Interviewer: The target is a bacterial YlxR domain-containing protein: MAEVTNKSRPRHVPQRTCVACRRTTVKRDLVRIVRTPEGTVEIDASGKKSGRGAYLCRAQQCWQSALKKERLDYALKTKLTPAEKEALLQYAHSLPAQSEEG

The starting antibody Fv, numbered sequentially along each chain, is: VH: QVQLVQSGAEVKKPGSSVKVSCKASGGDFRYSDIGWVRQAPGQGLEWVGSVIPYDDTTNYARKFQGRVTITADKSSNIAYMELTSLRFEDTAVYYCARGLGPGGWGAVDSDDEDEYVWGQGTTVTVSS VL: QSALTQPPSASGSPGQSVTISCTGTYNNIGRFDDVSWYQQHAGKVPKLMIFEVSKRPSGVPDRFSGSKSGNTASLTVSGLQAEDEADYYCSSLDILLLTWVFGGGTKLTVL

Designer: All structures and outcomes here are computed predictions, not measurements.

Interviewer: What is the verdict on VH G104Q with D109Y?

Designer: Strongly detrimental, as modelled. VH D109 starts out salt-bridged to target R16 and R32, and tyrosine removes its charge. VH G104, whose backbone bonds to target R22, also changes. No reliable pose emerges, so blaming the lost charge is an inference.

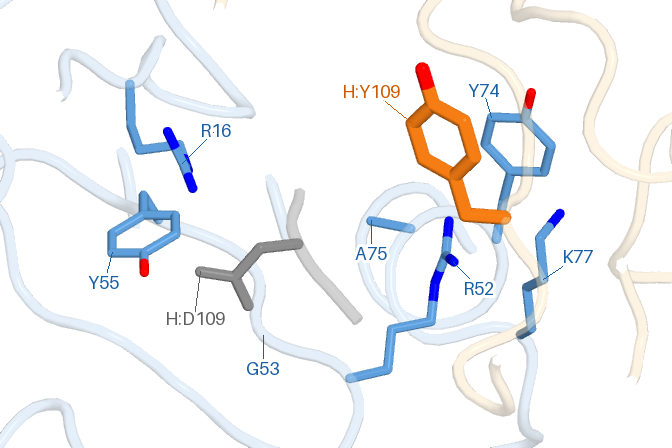
VH D109Y is overlaid on the earlier pose near target R16 and Y55, with the old side chain gray, the new orange and target residues blue. These views use one predicted model apiece and draw its polar contacts as dashes; the discussion ignores those that don't recur across predictions.

Interviewer: Can VH D28Y with D109L be regarded as beneficial?

Designer: No, predicted binding is far worse, and the antibody cannot be placed with confidence. VH D28 only grazes target K77 and T78 beforehand, so the likelier cause is leucine's inability to replace the salt bridges of VH D109.

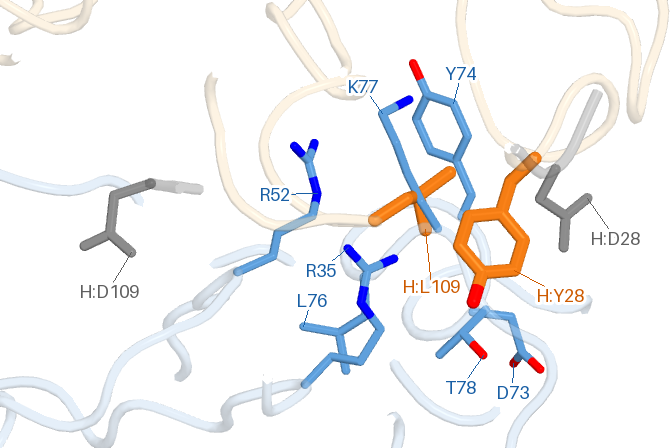
VH D109L and D28Y are overlaid on the earlier pose near target R52, Y74 and K77.

Interviewer: Does VH A107F with VL D33T impair binding?

Designer: Yes, severely in the prediction, leaving no trustworthy pose. VH A107 fits against target T17 and V19, where a ring may be too large. Threonine also cannot keep VL D33's salt bridge to target R16.

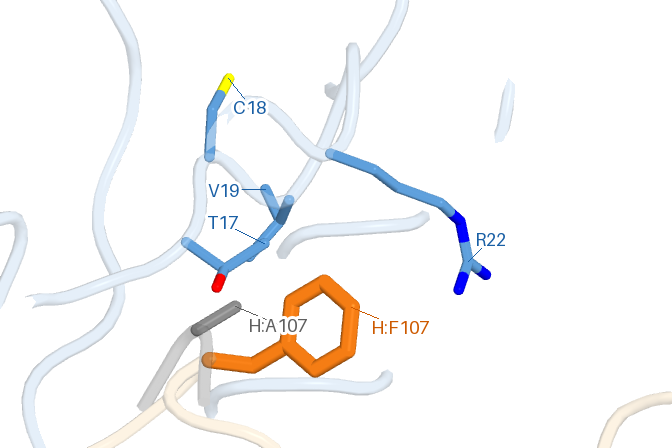
VH A107F is shown beside target T17 and V19.

Interviewer: And the verdict on VH I52V with G104L?

Designer: Highly beneficial by prediction, so this candidate becomes the current lead. VH V52 meets target Y74 as isoleucine does. VH L104 trades glycine's backbone bond to target R22 for packing against the helical Y74 and A75, plausibly burying more nonpolar surface. Elsewhere, VL R31 gains a hydrogen bond to target Q15, while VH D33 loses its salt bridge to target K77.

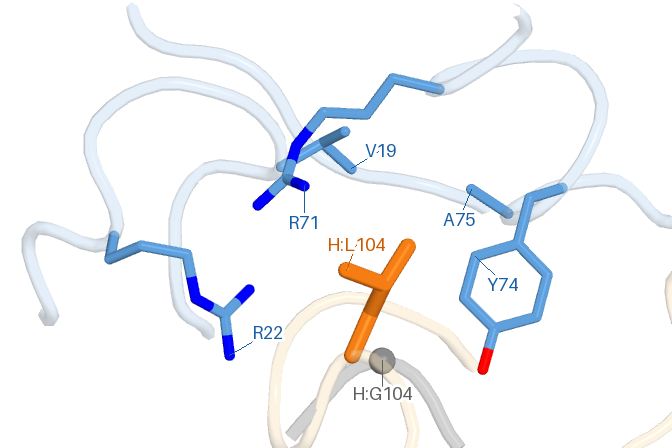
VH G104L is shown with target R22, Y74 and A75.

Interviewer: Do VH R30Y and V108D with VL G30F help engage the target?

Designer: No, they are predicted to hurt greatly. VH R30's salt bridge to target E70 disappears. VH D108 pairs with target R52 but gives up valine's packing against A54 and A75, a patch probably ill suited to charge. New contacts from VL F30 to target P10 and H12 do not compensate.

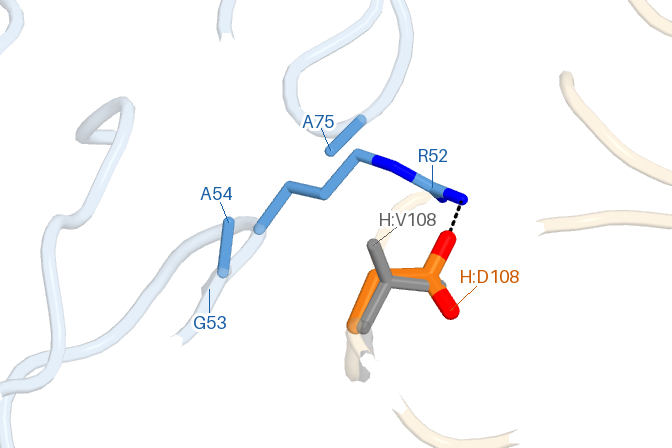
VH V108D is shown among target R52, A54 and A75.

Interviewer: Do VH Y31Q, W105E and D111Q weaken binding?

Designer: Yes, expected binding falls sharply, with no dependable pose. VH Y31 lies across target E70, D73, Y74, K77 and T78, a surface glutamine probably cannot cover. VH W105's backbone bond to target R22 and VH D111's faint contacts may also matter.

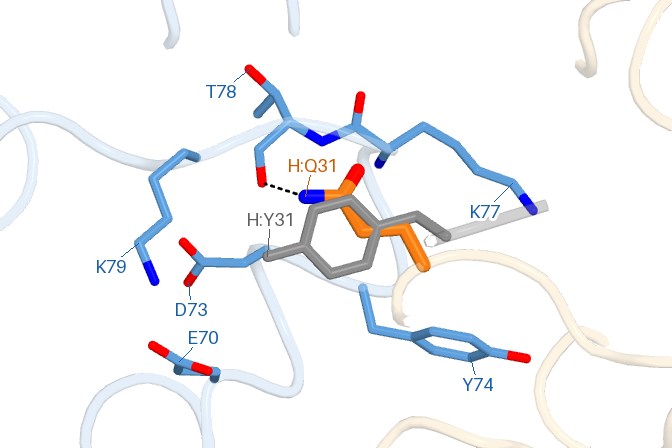
VH Y31Q is shown with target E70, Y74 and K77.

Interviewer: How do you judge VH Y54F, G103D and W105L?

Designer: Beneficial in the model, and all three join the current lead. In VH, F54 keeps the ring's packing against target E70 and Y74. Position 103 goes from brushing target Y74 to bonding with R22 and R71 through its backbone, perhaps outweighing the bond to R22 lost at position 105.

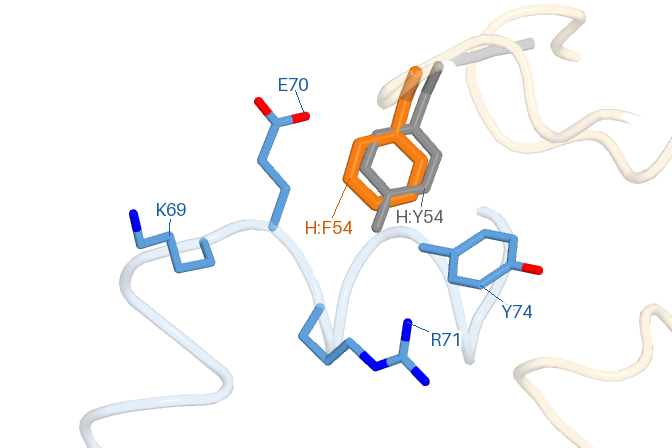
VH Y54F is shown beside target E70 and Y74.

Interviewer: Can VH A107L with VL R31Q count as an improvement?

Designer: No, the computed result is much worse. VH L107 still touches target T17 and V19 but loses the backbone bond to target Y55, suggesting that bulk displaces the loop. The hydrogen bond from VL R31 to target Q15 also goes.

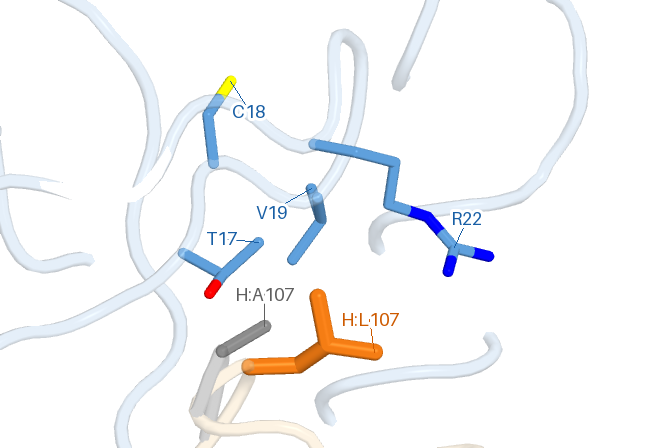
VH A107L is shown beside target T17 and V19.

Interviewer: Does VH L105P with VL D33N impair binding?

Designer: No, predicted binding is about the same, and the current lead stays. VH P105 turns glancing contacts with target T17 and R22 into backbone hydrogen bonds, but VH D103 loses its bond to R22, possibly an even trade. VL D33 has only marginal contacts to lose.

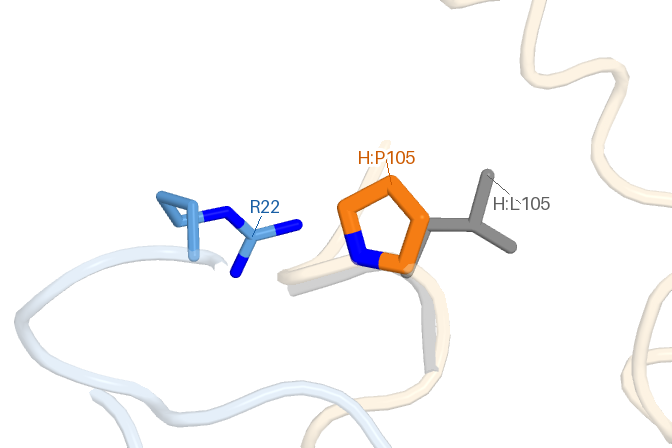
VH L105P is shown near target R22.

Interviewer: What is the verdict on VH D55F with VL I29V?

Designer: Beneficial, as predicted, and both are carried forward. VH D55 makes no lasting contact, whereas phenylalanine rests against target R71 and Y74, extending the nonpolar cover of that helix. This probably explains the gain, since neither residue at VL 29 steadily touches the target.

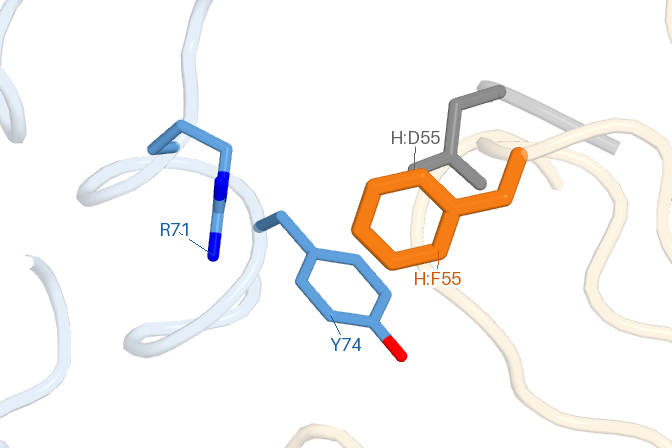
VH D55F is shown with target R71 and Y74.

Interviewer: Is VH F54Y with L104G beneficial for engagement?

Designer: No, restoring these starting residues is far worse in the model. VH Y54 adds a hydrogen bond to target E70 but leaves Y74, while glycine forfeits leucine's packing against target Y74 and A75. New salt bridges elsewhere apparently cannot replace that coverage.

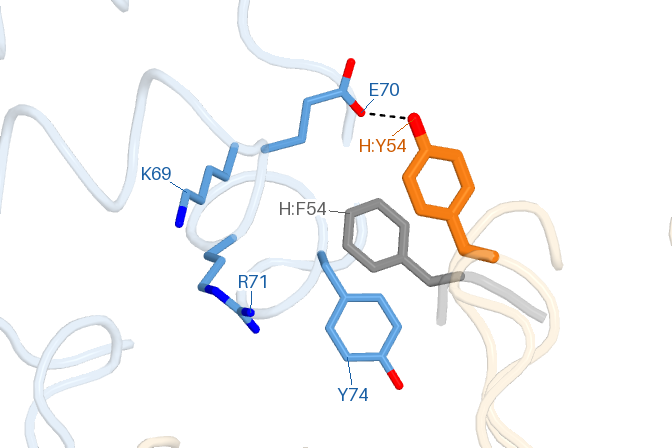
VH F54Y is shown beside target E70 and Y74.

Interviewer: Does VH F55W with VL D33G compromise binding?

Designer: Yes, predicted binding is weaker. VH W55 keeps contact with target Y74 but loses R71, so the larger ring may fit less well. VL 33 only skims target R16 either way.

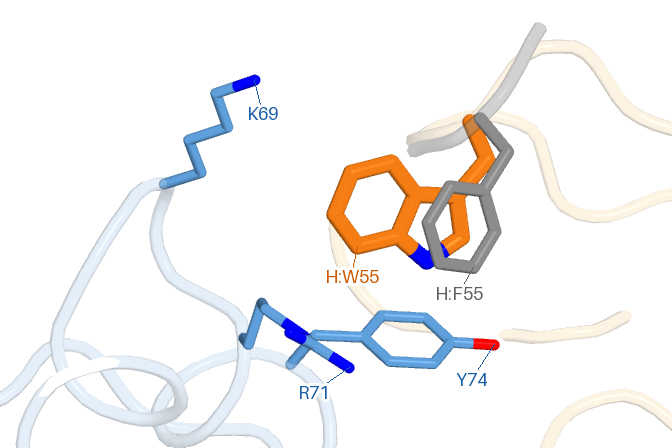
VH F55W is shown with target R71 and Y74.

Interviewer: Your verdict on VH G106L with D111K?

Designer: Very detrimental, as computed. VH L106 retains the backbone pairing with target T17, which points suspicion toward the other mutation. Lysine loses VH D111's hydrogen bonds to target G51 and brings positive charge near target R52. VH D33 also lets go of target Y74 and K77.

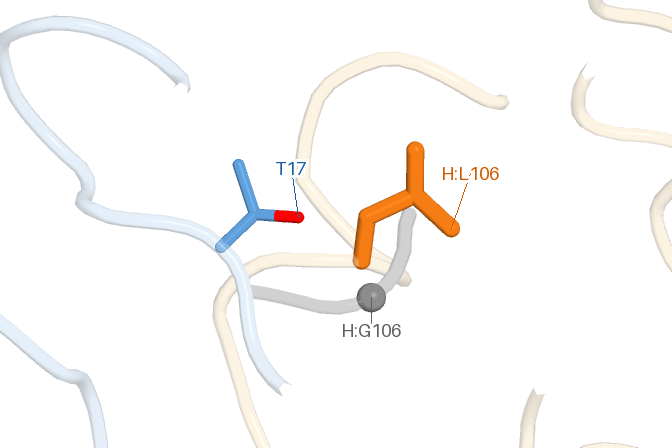
VH G106L is shown beside target T17.

Interviewer: Can VH G106W with D109Q be considered beneficial?

Designer: No, the prediction is far worse, without a credible pose. Glutamine can hydrogen-bond but lacks VH D109's charge for target R16 and R32. Tryptophan might also crowd the place where VH G106 pairs with target T17.

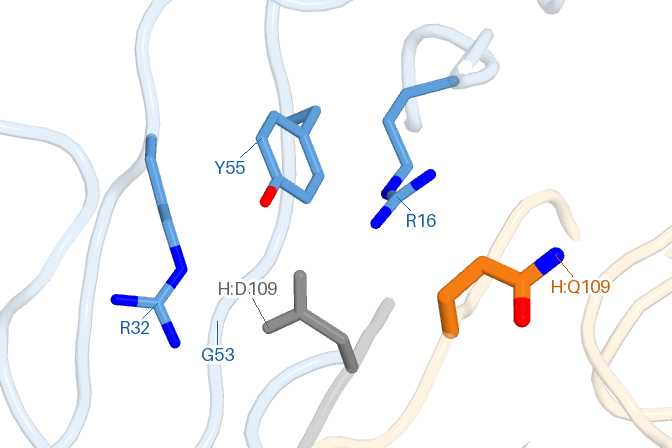
VH D109Q is overlaid on the earlier pose near target R16, R32, G53 and Y55.

Interviewer: Which candidate is best overall?

Designer: The one carrying VH I52V, Y54F, D55F, G103D, G104L and W105L with VL I29V, predicted to bind far better than the start: VH: QVQLVQSGAEVKKPGSSVKVSCKASGGDFRYSDIGWVRQAPGQGLEWVGSVVPFFDTTNYARKFQGRVTITADKSSNIAYMELTSLRFEDTAVYYCARGLGPDLLGAVDSDDEDEYVWGQGTTVTVSS VL: QSALTQPPSASGSPGQSVTISCTGTYNNVGRFDDVSWYQQHAGKVPKLMIFEVSKRPSGVPDRFSGSKSGNTASLTVSGLQAEDEADYYCSSLDILLLTWVFGGGTKLTVL

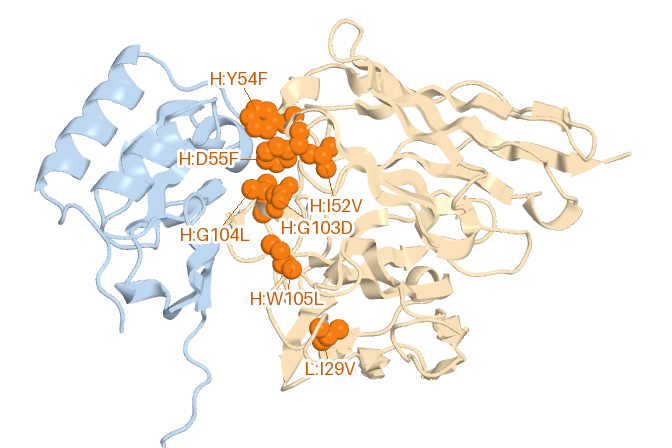
The final complex shows the target in pale blue and the binder in pale orange, with changed side chains as orange spheres.

Interviewer: What does this target want from a binder?

Designer: The predictions favor nonpolar cover around target Y74, with aromatic rings at VH 31, 54 and 55, valine at VH 52 and leucine at VH 104. They also favor a compact stretch of VH G106, A107 and V108, which pairs with the backbone of target T17 and Y55 and packs against V19 and A54.

Acidic side chains suit the target's basic surface: VH D109 for target R16 and R32, VH D33 for target K77, and VH D111 and E115 around target G51 and R52. VH R30 supplies the opposite charge for target E70.

The predictions argue against neutralizing VH D109, enlarging VH A107, placing charge at VH 108, reversing it at VH 111, or uncovering target Y74. Every candidate combines mutations, so each single-position preference remains an inference.